Editing a nanobody against Clostridiaceae Cas2

The surface that this nanobody covered on the CRISPR-associated endoribonuclease Cas2 from Clostridiaceae was mainly one face of a helix, together with a small patch of a neighboring strand. It mixed isoleucines and tyrosines with charged and polar side chains. All structures and binding effects described here were computed, and none was measured.

Target sequence: MIKGIVAYDITNNRYRNRLSKILENYAQRVQYSLFEFELPQDVHNKMLQDIEKLYRSYITYAYNAGNVDELTKSIRIYYMCEGCINKRLIYDYGKGDKKDKFII

Starting nanobody: QVQLQESGGGLVQPGGSLRLSCTASESIDNLIAMGWYRQISGKERELVARIIIEEDSIDYSDSVKGRFTITRDNTKNTVYLQMNSLKRGDTAVYYCNALDLYRFTASMIWGQGTQVTVSS

At one end of the site, the binder's CDR3 loop reached target Ile51, Glu52 and Tyr55 on the helix and Ile75 and Ile77 on the strand. Target Arg56, Ile59 and Thr60 formed the middle, and Tyr63 and Asn64 lay at the other end, beside CDR2. Each round edited the best design so far, called the current lead, and was compared with it. Numbering is sequential along each chain and follows no antibody scheme.

1. Binder Glu55 in CDR2, which lay against target Thr60 and hydrogen-bonded to Asn64, was changed to Leu. Predicted affinity was higher, and this design became the current lead. The leucine gave up the hydrogen bond but packed against both target residues. Binder Ile52 gained contact with target Asn64, and target Ile59 now met binder Ile32 in place of Leu99. A nonpolar side chain probably covered this uncharged patch without the cost of stripping water from a carboxylate.

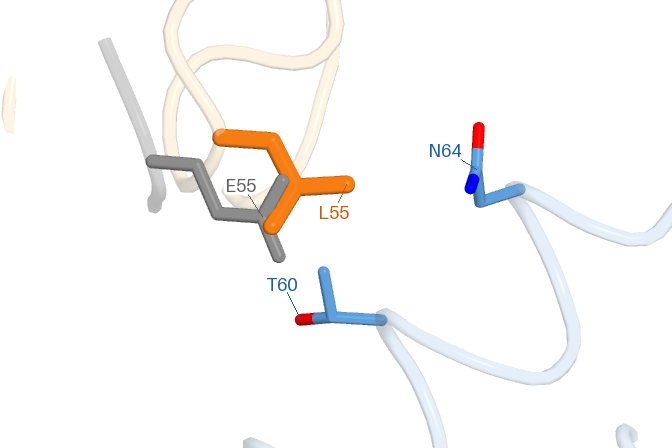
Binder Glu55 to Leu beside target Thr60 and Asn64, with the old side chain gray, the new one orange and the target's residues blue. Here and below, any dashes link polar atoms that lie close in one sampled model; the text counts only contacts that most of the models share.

2. Two binder edits came together, Ile32 to Gln in CDR1 and Arg103 to Gly in CDR3. The isoleucine had rested on target Ile59 and Thr60, and the arginine had formed a salt bridge with target Glu52. Predicted binding was much weaker, and no reliable bound structure emerged. Either the lost nonpolar packing or the lost charge pair could have been responsible.

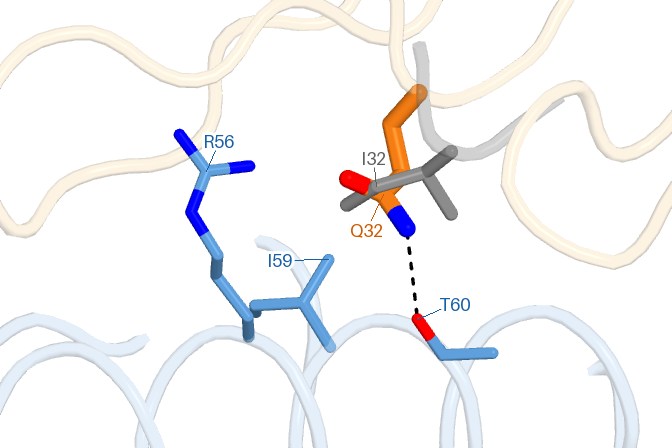
Binder Ile32 to Gln near target Arg56, Ile59 and Thr60.

3. Binder Ile32 to Gln was next made alone, at the same contact with target Ile59 and Thr60. Computed binding went down sharply, again without a dependable model of the complex. This edit was therefore enough by itself to cause a large loss, probably because a polar amide was a poor partner for the target's isoleucine.

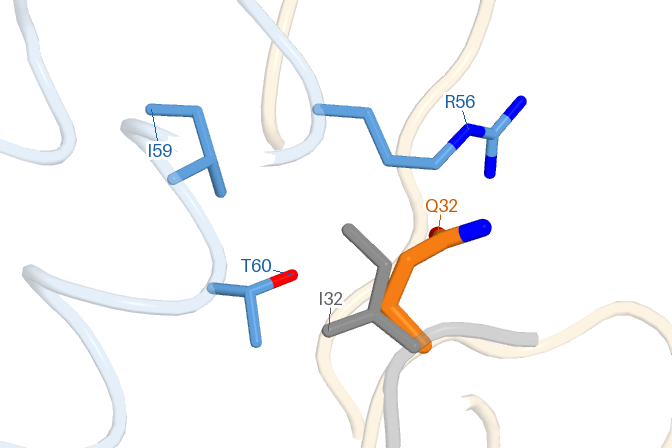
Target Arg56, Ile59 and Thr60 around the binder edit Ile32 to Gln.

4. Binder Leu31 to Ile in CDR1 was paired with Phe104 to Met in CDR3. The leucine had only grazed target Arg56, whereas the phenylalanine had sat among target Ile51, Glu52, Tyr55 and Ile77. The pair was computed to be unfavorable. Binder Ile31 stayed peripheral, Met104 kept only target Ile51 and Glu52, and binder Asn30 lost its backbone hydrogen bond to target Arg56. Poorer coverage of the nonpolar patch was a plausible cause, although neither edit was isolated.

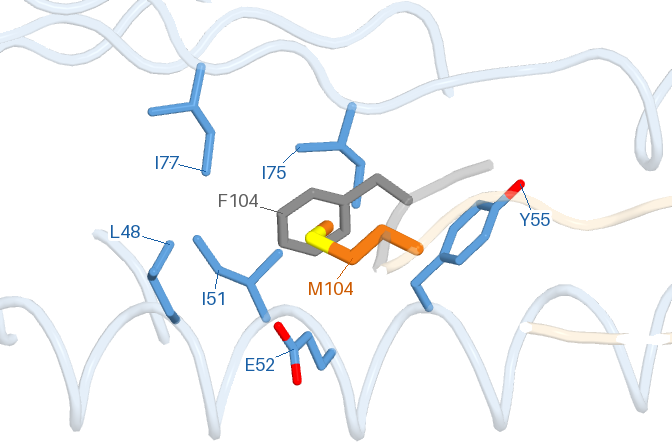
Binder Phe104 to Met among target Ile51, Glu52, Tyr55, Ile75 and Ile77.

5. In CDR2, binder Ile52 to Met accompanied Glu54 to Leu. The isoleucine had touched target Tyr63 and Asn64, and the glutamate had lain against target Arg56 and Thr60, forming a salt bridge with the arginine. Predicted affinity was far lower, and the binder could not be placed with confidence. Leucine could not have kept the salt bridge, but the more flexible methionine may also have contributed.

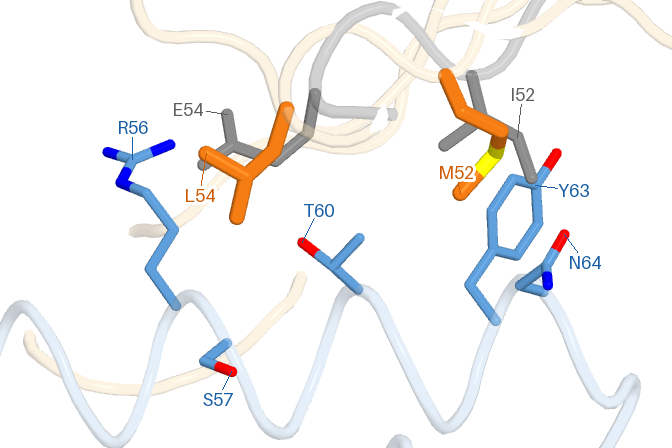
Binder Ile52 to Met and Glu54 to Leu with target Arg56, Thr60, Tyr63 and Asn64.

6. Binder Arg50 in CDR2 was changed to Leu. The arginine had leaned on target Tyr63 and hydrogen-bonded to the backbone of Tyr63 and Asn64. The edit was computed to be strongly unfavorable, leaving no trustworthy bound arrangement. Leucine's shorter side chain has no hydrogen-bond donors, so the binder probably lost an anchor on the target's backbone.

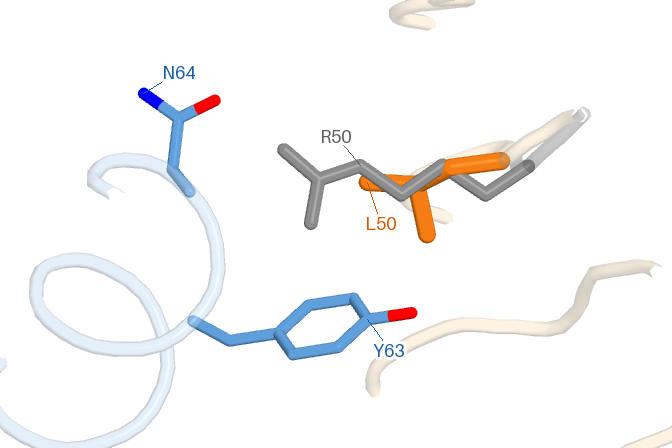
Binder Arg50 to Leu, laid onto the earlier design's pose, beside target Tyr63 and Asn64.

7. This round combined binder Ala33 to Gln in CDR1 with Leu101 to Asn in CDR3. The alanine had met target Tyr63, and the leucine had covered target Tyr55 and Arg56. Computed binding went far down, and the new contacts could not be established. Glutamine may have crowded a space suited to a methyl group, or asparagine may have offered too little nonpolar surface.

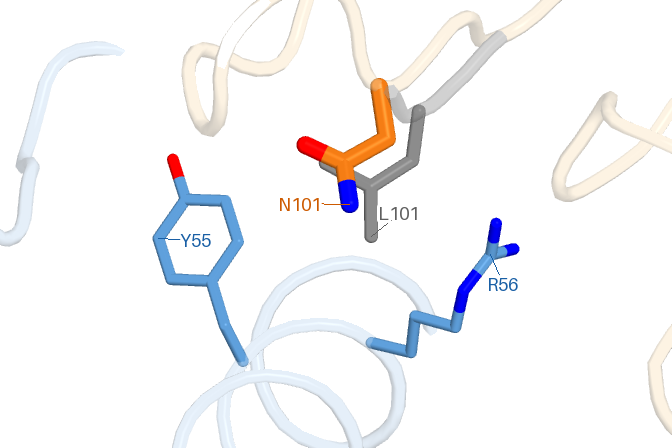
Binder Leu101 to Asn next to target Tyr55 and Arg56.

8. Binder Ile32 to Leu came with Leu99 to Asn in CDR3. The isoleucine had contacted target Ile59 and Thr60, while the original leucine had rested on target Tyr63. Predicted binding was far weaker, with no convincing complex. Both the altered branching at position 32 and a polar amide beside the target's aromatic ring were possible causes.

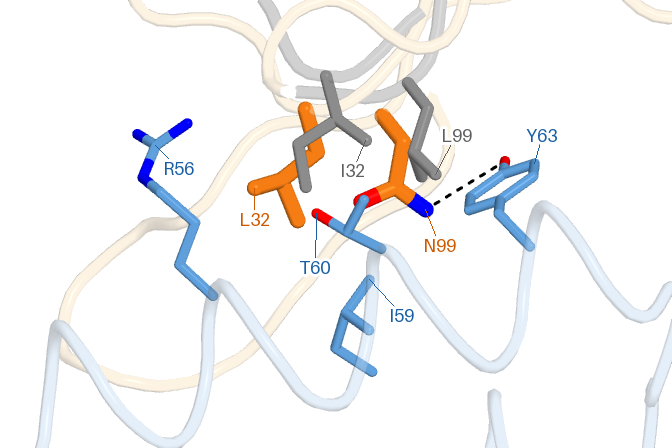
Binder Ile32 to Leu and Leu99 to Asn with target Arg56, Ile59, Thr60 and Tyr63.

9. The binder edits Ile32 to Thr and Leu55 to His flanked target Thr60. Both old residues had touched it, the first also reaching target Ile59 and the second Asn64. Predicted affinity was much lower, and the binding geometry was uncertain. Each edit made a nonpolar contact more polar, which may have loosened the packing along the helix.

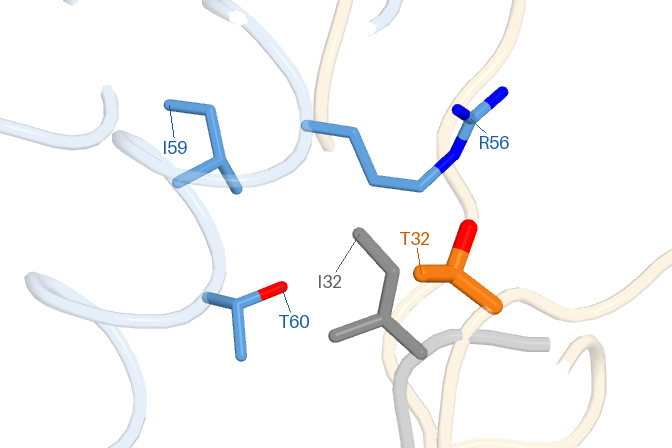
Binder Ile32 to Thr facing target Arg56, Ile59 and Thr60.

10. Binder Ile32 to Glu was a single edit to the side chain lying on target Ile59 and Thr60. It was computed to be highly unfavorable and yielded no reliable structure. Although target Arg56 was nearby, the glutamate fared as glutamine had, suggesting that this position needed nonpolar packing more than a complementary charge.

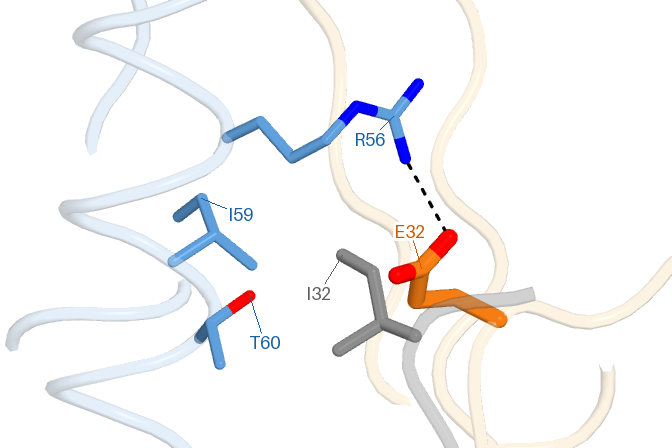
Binder Ile32 to Glu alongside target Arg56, Ile59 and Thr60.

11. Binder Leu101, in contact with target Tyr55 and Arg56, was changed to Met. Predicted affinity was about the same, and the current lead was retained. Methionine kept both partners, and binder Ile32 picked up a contact with target Arg56. One medium-sized nonpolar side chain apparently served about as well as the other here.

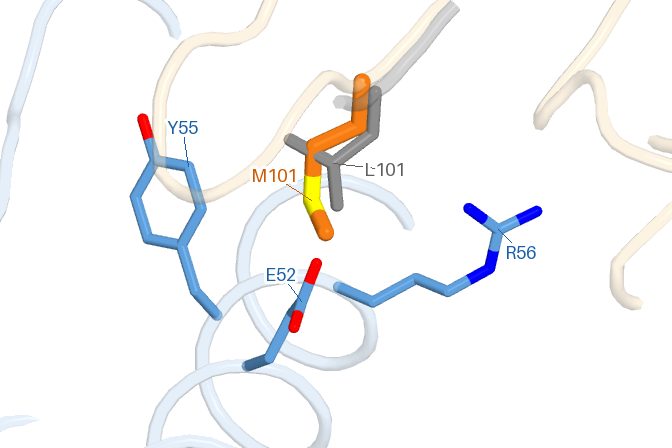
Binder Leu101 to Met near target Glu52, Tyr55 and Arg56.

12. Binder Leu101 to Val was combined with Phe104 to Leu. The original leucine had lain on target Tyr55 and Arg56, and the phenylalanine on target Ile51, Glu52, Tyr55 and Ile77. Predicted binding was stronger, and both edits entered the current lead. Val101 kept its predecessor's partners and added target Ile59, while Leu104 held target Ile51, Tyr55 and Ile77. Binder Leu99 regained target Ile59, and binder Ala106 met target Tyr55. Meanwhile binder Ile32 traded target Ile59 for Arg56, against which binder Glu54 no longer packed. Together, the smaller branched side chains may have let CDR3 settle closer to the helix.

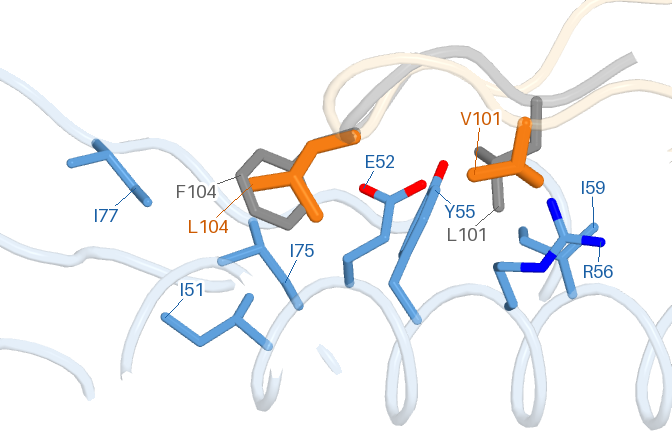
Binder Phe104 to Leu and Leu101 to Val with target Ile51, Tyr55, Arg56, Ile59 and Ile77.

13. Binder Leu99 to Trp and Val101 to Trp were made together. Both old residues had touched target Ile59, with the leucine also on target Tyr63 and the valine on Tyr55 and Arg56. Computed binding went down steeply, and no credible placement of the binder was found. Two bulky indole rings were probably more than the space between loop and helix could hold.

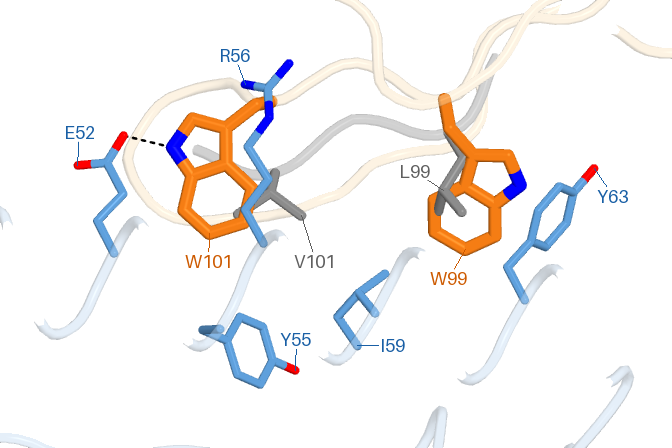
Binder Val101 to Trp and Leu99 to Trp beside target Tyr55, Arg56, Ile59 and Tyr63.

14. Binder Asn30 to Ile in CDR1 was paired with Leu99 to Glu. The asparagine had made a backbone hydrogen bond with target Arg56, and the leucine had packed against target Ile59 and Tyr63. Predicted affinity was far lower, and the interface could not be modelled reliably. Burying a charge against those two side chains was a likely penalty, though an effect from position 30 could not be excluded.

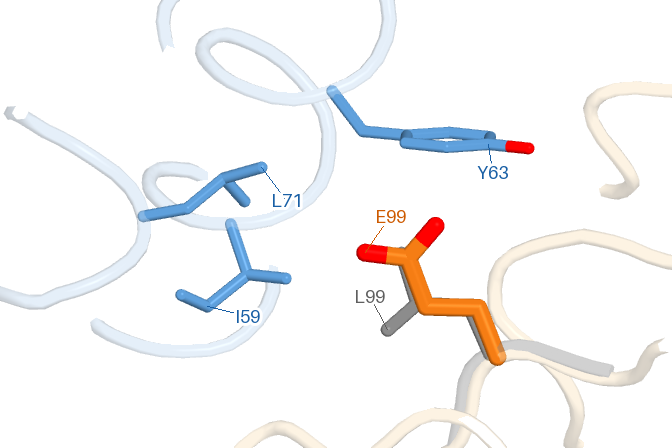
Binder Leu99 to Glu, laid onto the earlier design's pose, near target Ile59, Tyr63 and Leu71.

15. Binder Arg50 to Tyr replaced the residue that lay against target Tyr63 and bonded to the backbone of Tyr63 and Asn64. Predicted binding was much weaker. The tyrosine still touched target Tyr63 and hydrogen-bonded to Asn64, but it did not reproduce the backbone bonds. Binder Tyr37 in the framework lost its hydrogen bond to target Tyr63, and binder Glu54 lost both its salt bridge to target Arg56 and its contact with Thr60. Along with round 6, this suggested that arginine's reach and donors helped position the surrounding interface.

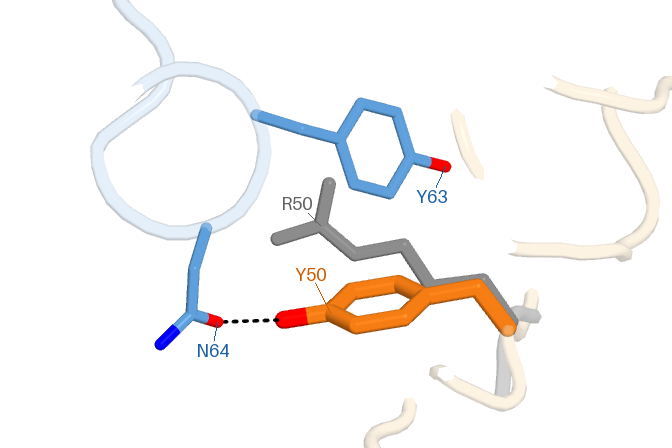
Binder Arg50 to Tyr next to target Tyr63 and Asn64.

16. The binder received Val101 to Asn and Arg103 to Asn. The valine had contacted target Tyr55, Arg56 and Ile59, while the arginine by now only brushed target Glu52. The pair was computed to be very unfavorable, with no well-defined complex. As in round 7, a polar side chain at position 101 was a reasonable suspect, but in neither round was it tested alone.

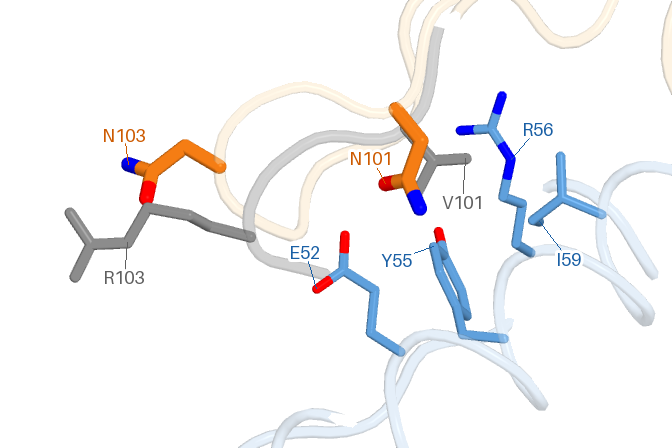
Binder Val101 to Asn and Arg103 to Asn with target Glu52, Tyr55, Arg56 and Ile59.

17. Binder Ala33 to Arg accompanied Val101 to Ile. The alanine had sat against target Tyr63, and the valine against target Tyr55, Arg56 and Ile59. Computed binding went down by a wide margin, leaving no dependable contacts to inspect. Since position 101 had accepted Leu, Met and Val, crowding by the long, charged arginine seemed the likelier explanation, though an unproven one.

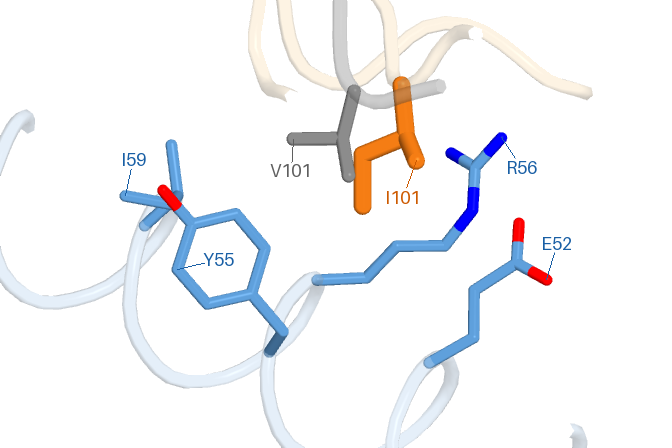
Binder Val101 to Ile among target Glu52, Tyr55, Arg56 and Ile59.

18. Binder Ser57 in CDR2, which had no consistent contact with the target, was changed to Lys. Predicted binding was essentially unchanged, so the edit was not carried forward. The lysine reached target Asn64 and formed a hydrogen bond. Competition from water and the cost of restraining a flexible side chain may have cancelled the benefit of that bond.

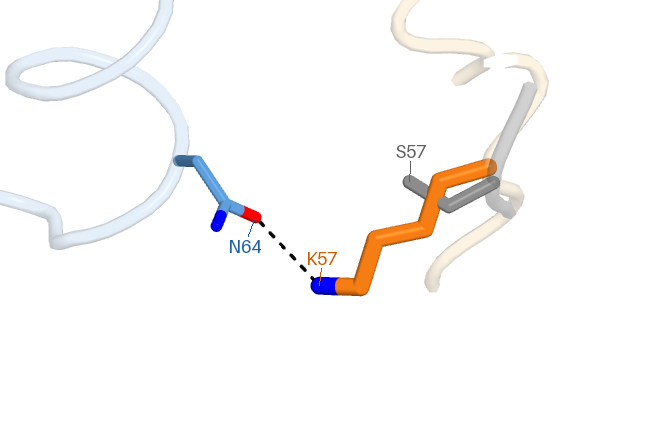
Binder Ser57 to Lys beside target Asn64.

19. Binder Ser57 to Lys was combined with Arg103 to Gly. The serine had lacked a regular partner, and the arginine had only skimmed target Glu52. Computed binding went up, and the design with both edits became the current lead. Lys57 again bonded to target Asn64, and Gly103 lightly touched target Glu52 and Tyr55. Binder Glu54 resumed packing against target Arg56, and binder Leu104 reached target Ile75. Comparison with round 18 pointed to the glycine, at least in the presence of Lys57. Its backbone freedom may have helped the neighboring leucine settle against the strand.

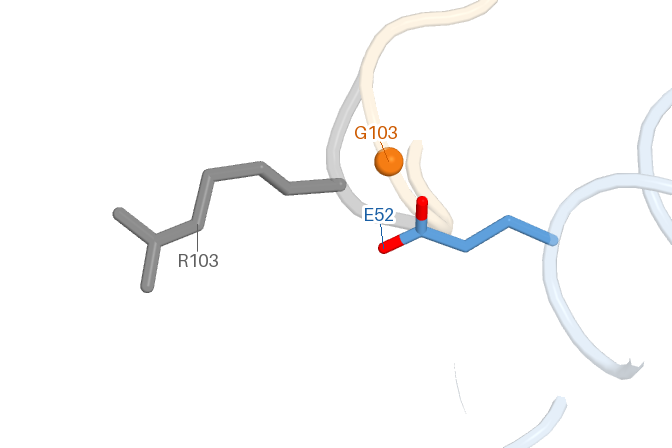
Binder Arg103 to Gly near target Glu52.

The best design overall came from round 19 and carried Glu55 to Leu, Ser57 to Lys, Leu101 to Val, Arg103 to Gly and Phe104 to Leu. Its predicted affinity was far higher than that of the starting nanobody, and its interface was modelled with confidence.

Final nanobody: QVQLQESGGGLVQPGGSLRLSCTASESIDNLIAMGWYRQISGKERELVARIIIELDKIDYSDSVKGRFTITRDNTKNTVYLQMNSLKRGDTAVYYCNALDVYGLTASMIWGQGTQVTVSS

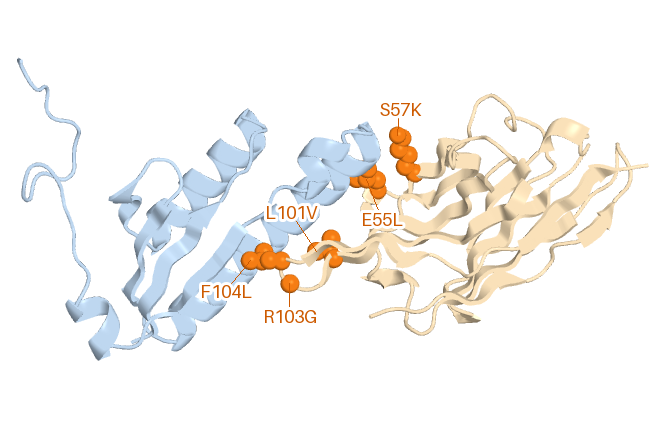
The whole final complex, with the target pale blue, the binder pale orange and the side chains that differ from the start shown as orange spheres.

Against this surface of Cas2, the predictions favored moderately sized nonpolar side chains along the helix. Binder Ile32 and Leu55 flanked target Thr60, binder Leu99 spanned target Ile59 and Tyr63, and binder Val101 covered target Tyr55, Arg56 and Ile59. Binder Leu104, with a flexible glycine beside it, filled the patch around target Ile51, Tyr55, Ile75 and Ile77. Near target Tyr63, the favored designs kept the binder's small Ala33 and branched Ile52.

Among polar contacts, the predictions most clearly favored binder Arg50, bonded to the backbone of target Tyr63 and Asn64. The best design also kept binder Glu54 paired with target Arg56 and binder Tyr37 bonded to target Tyr63, whereas the extra hydrogen bond from binder Lys57 made little difference alone.

Single edits argued against Gln or Glu at binder position 32 and against replacing Arg50. Paired edits, with less certainty about the cause, argued against long side chains at binder position 33, removal of the acid at 54, polar or very bulky residues at 99 and 101, and methionine at 104.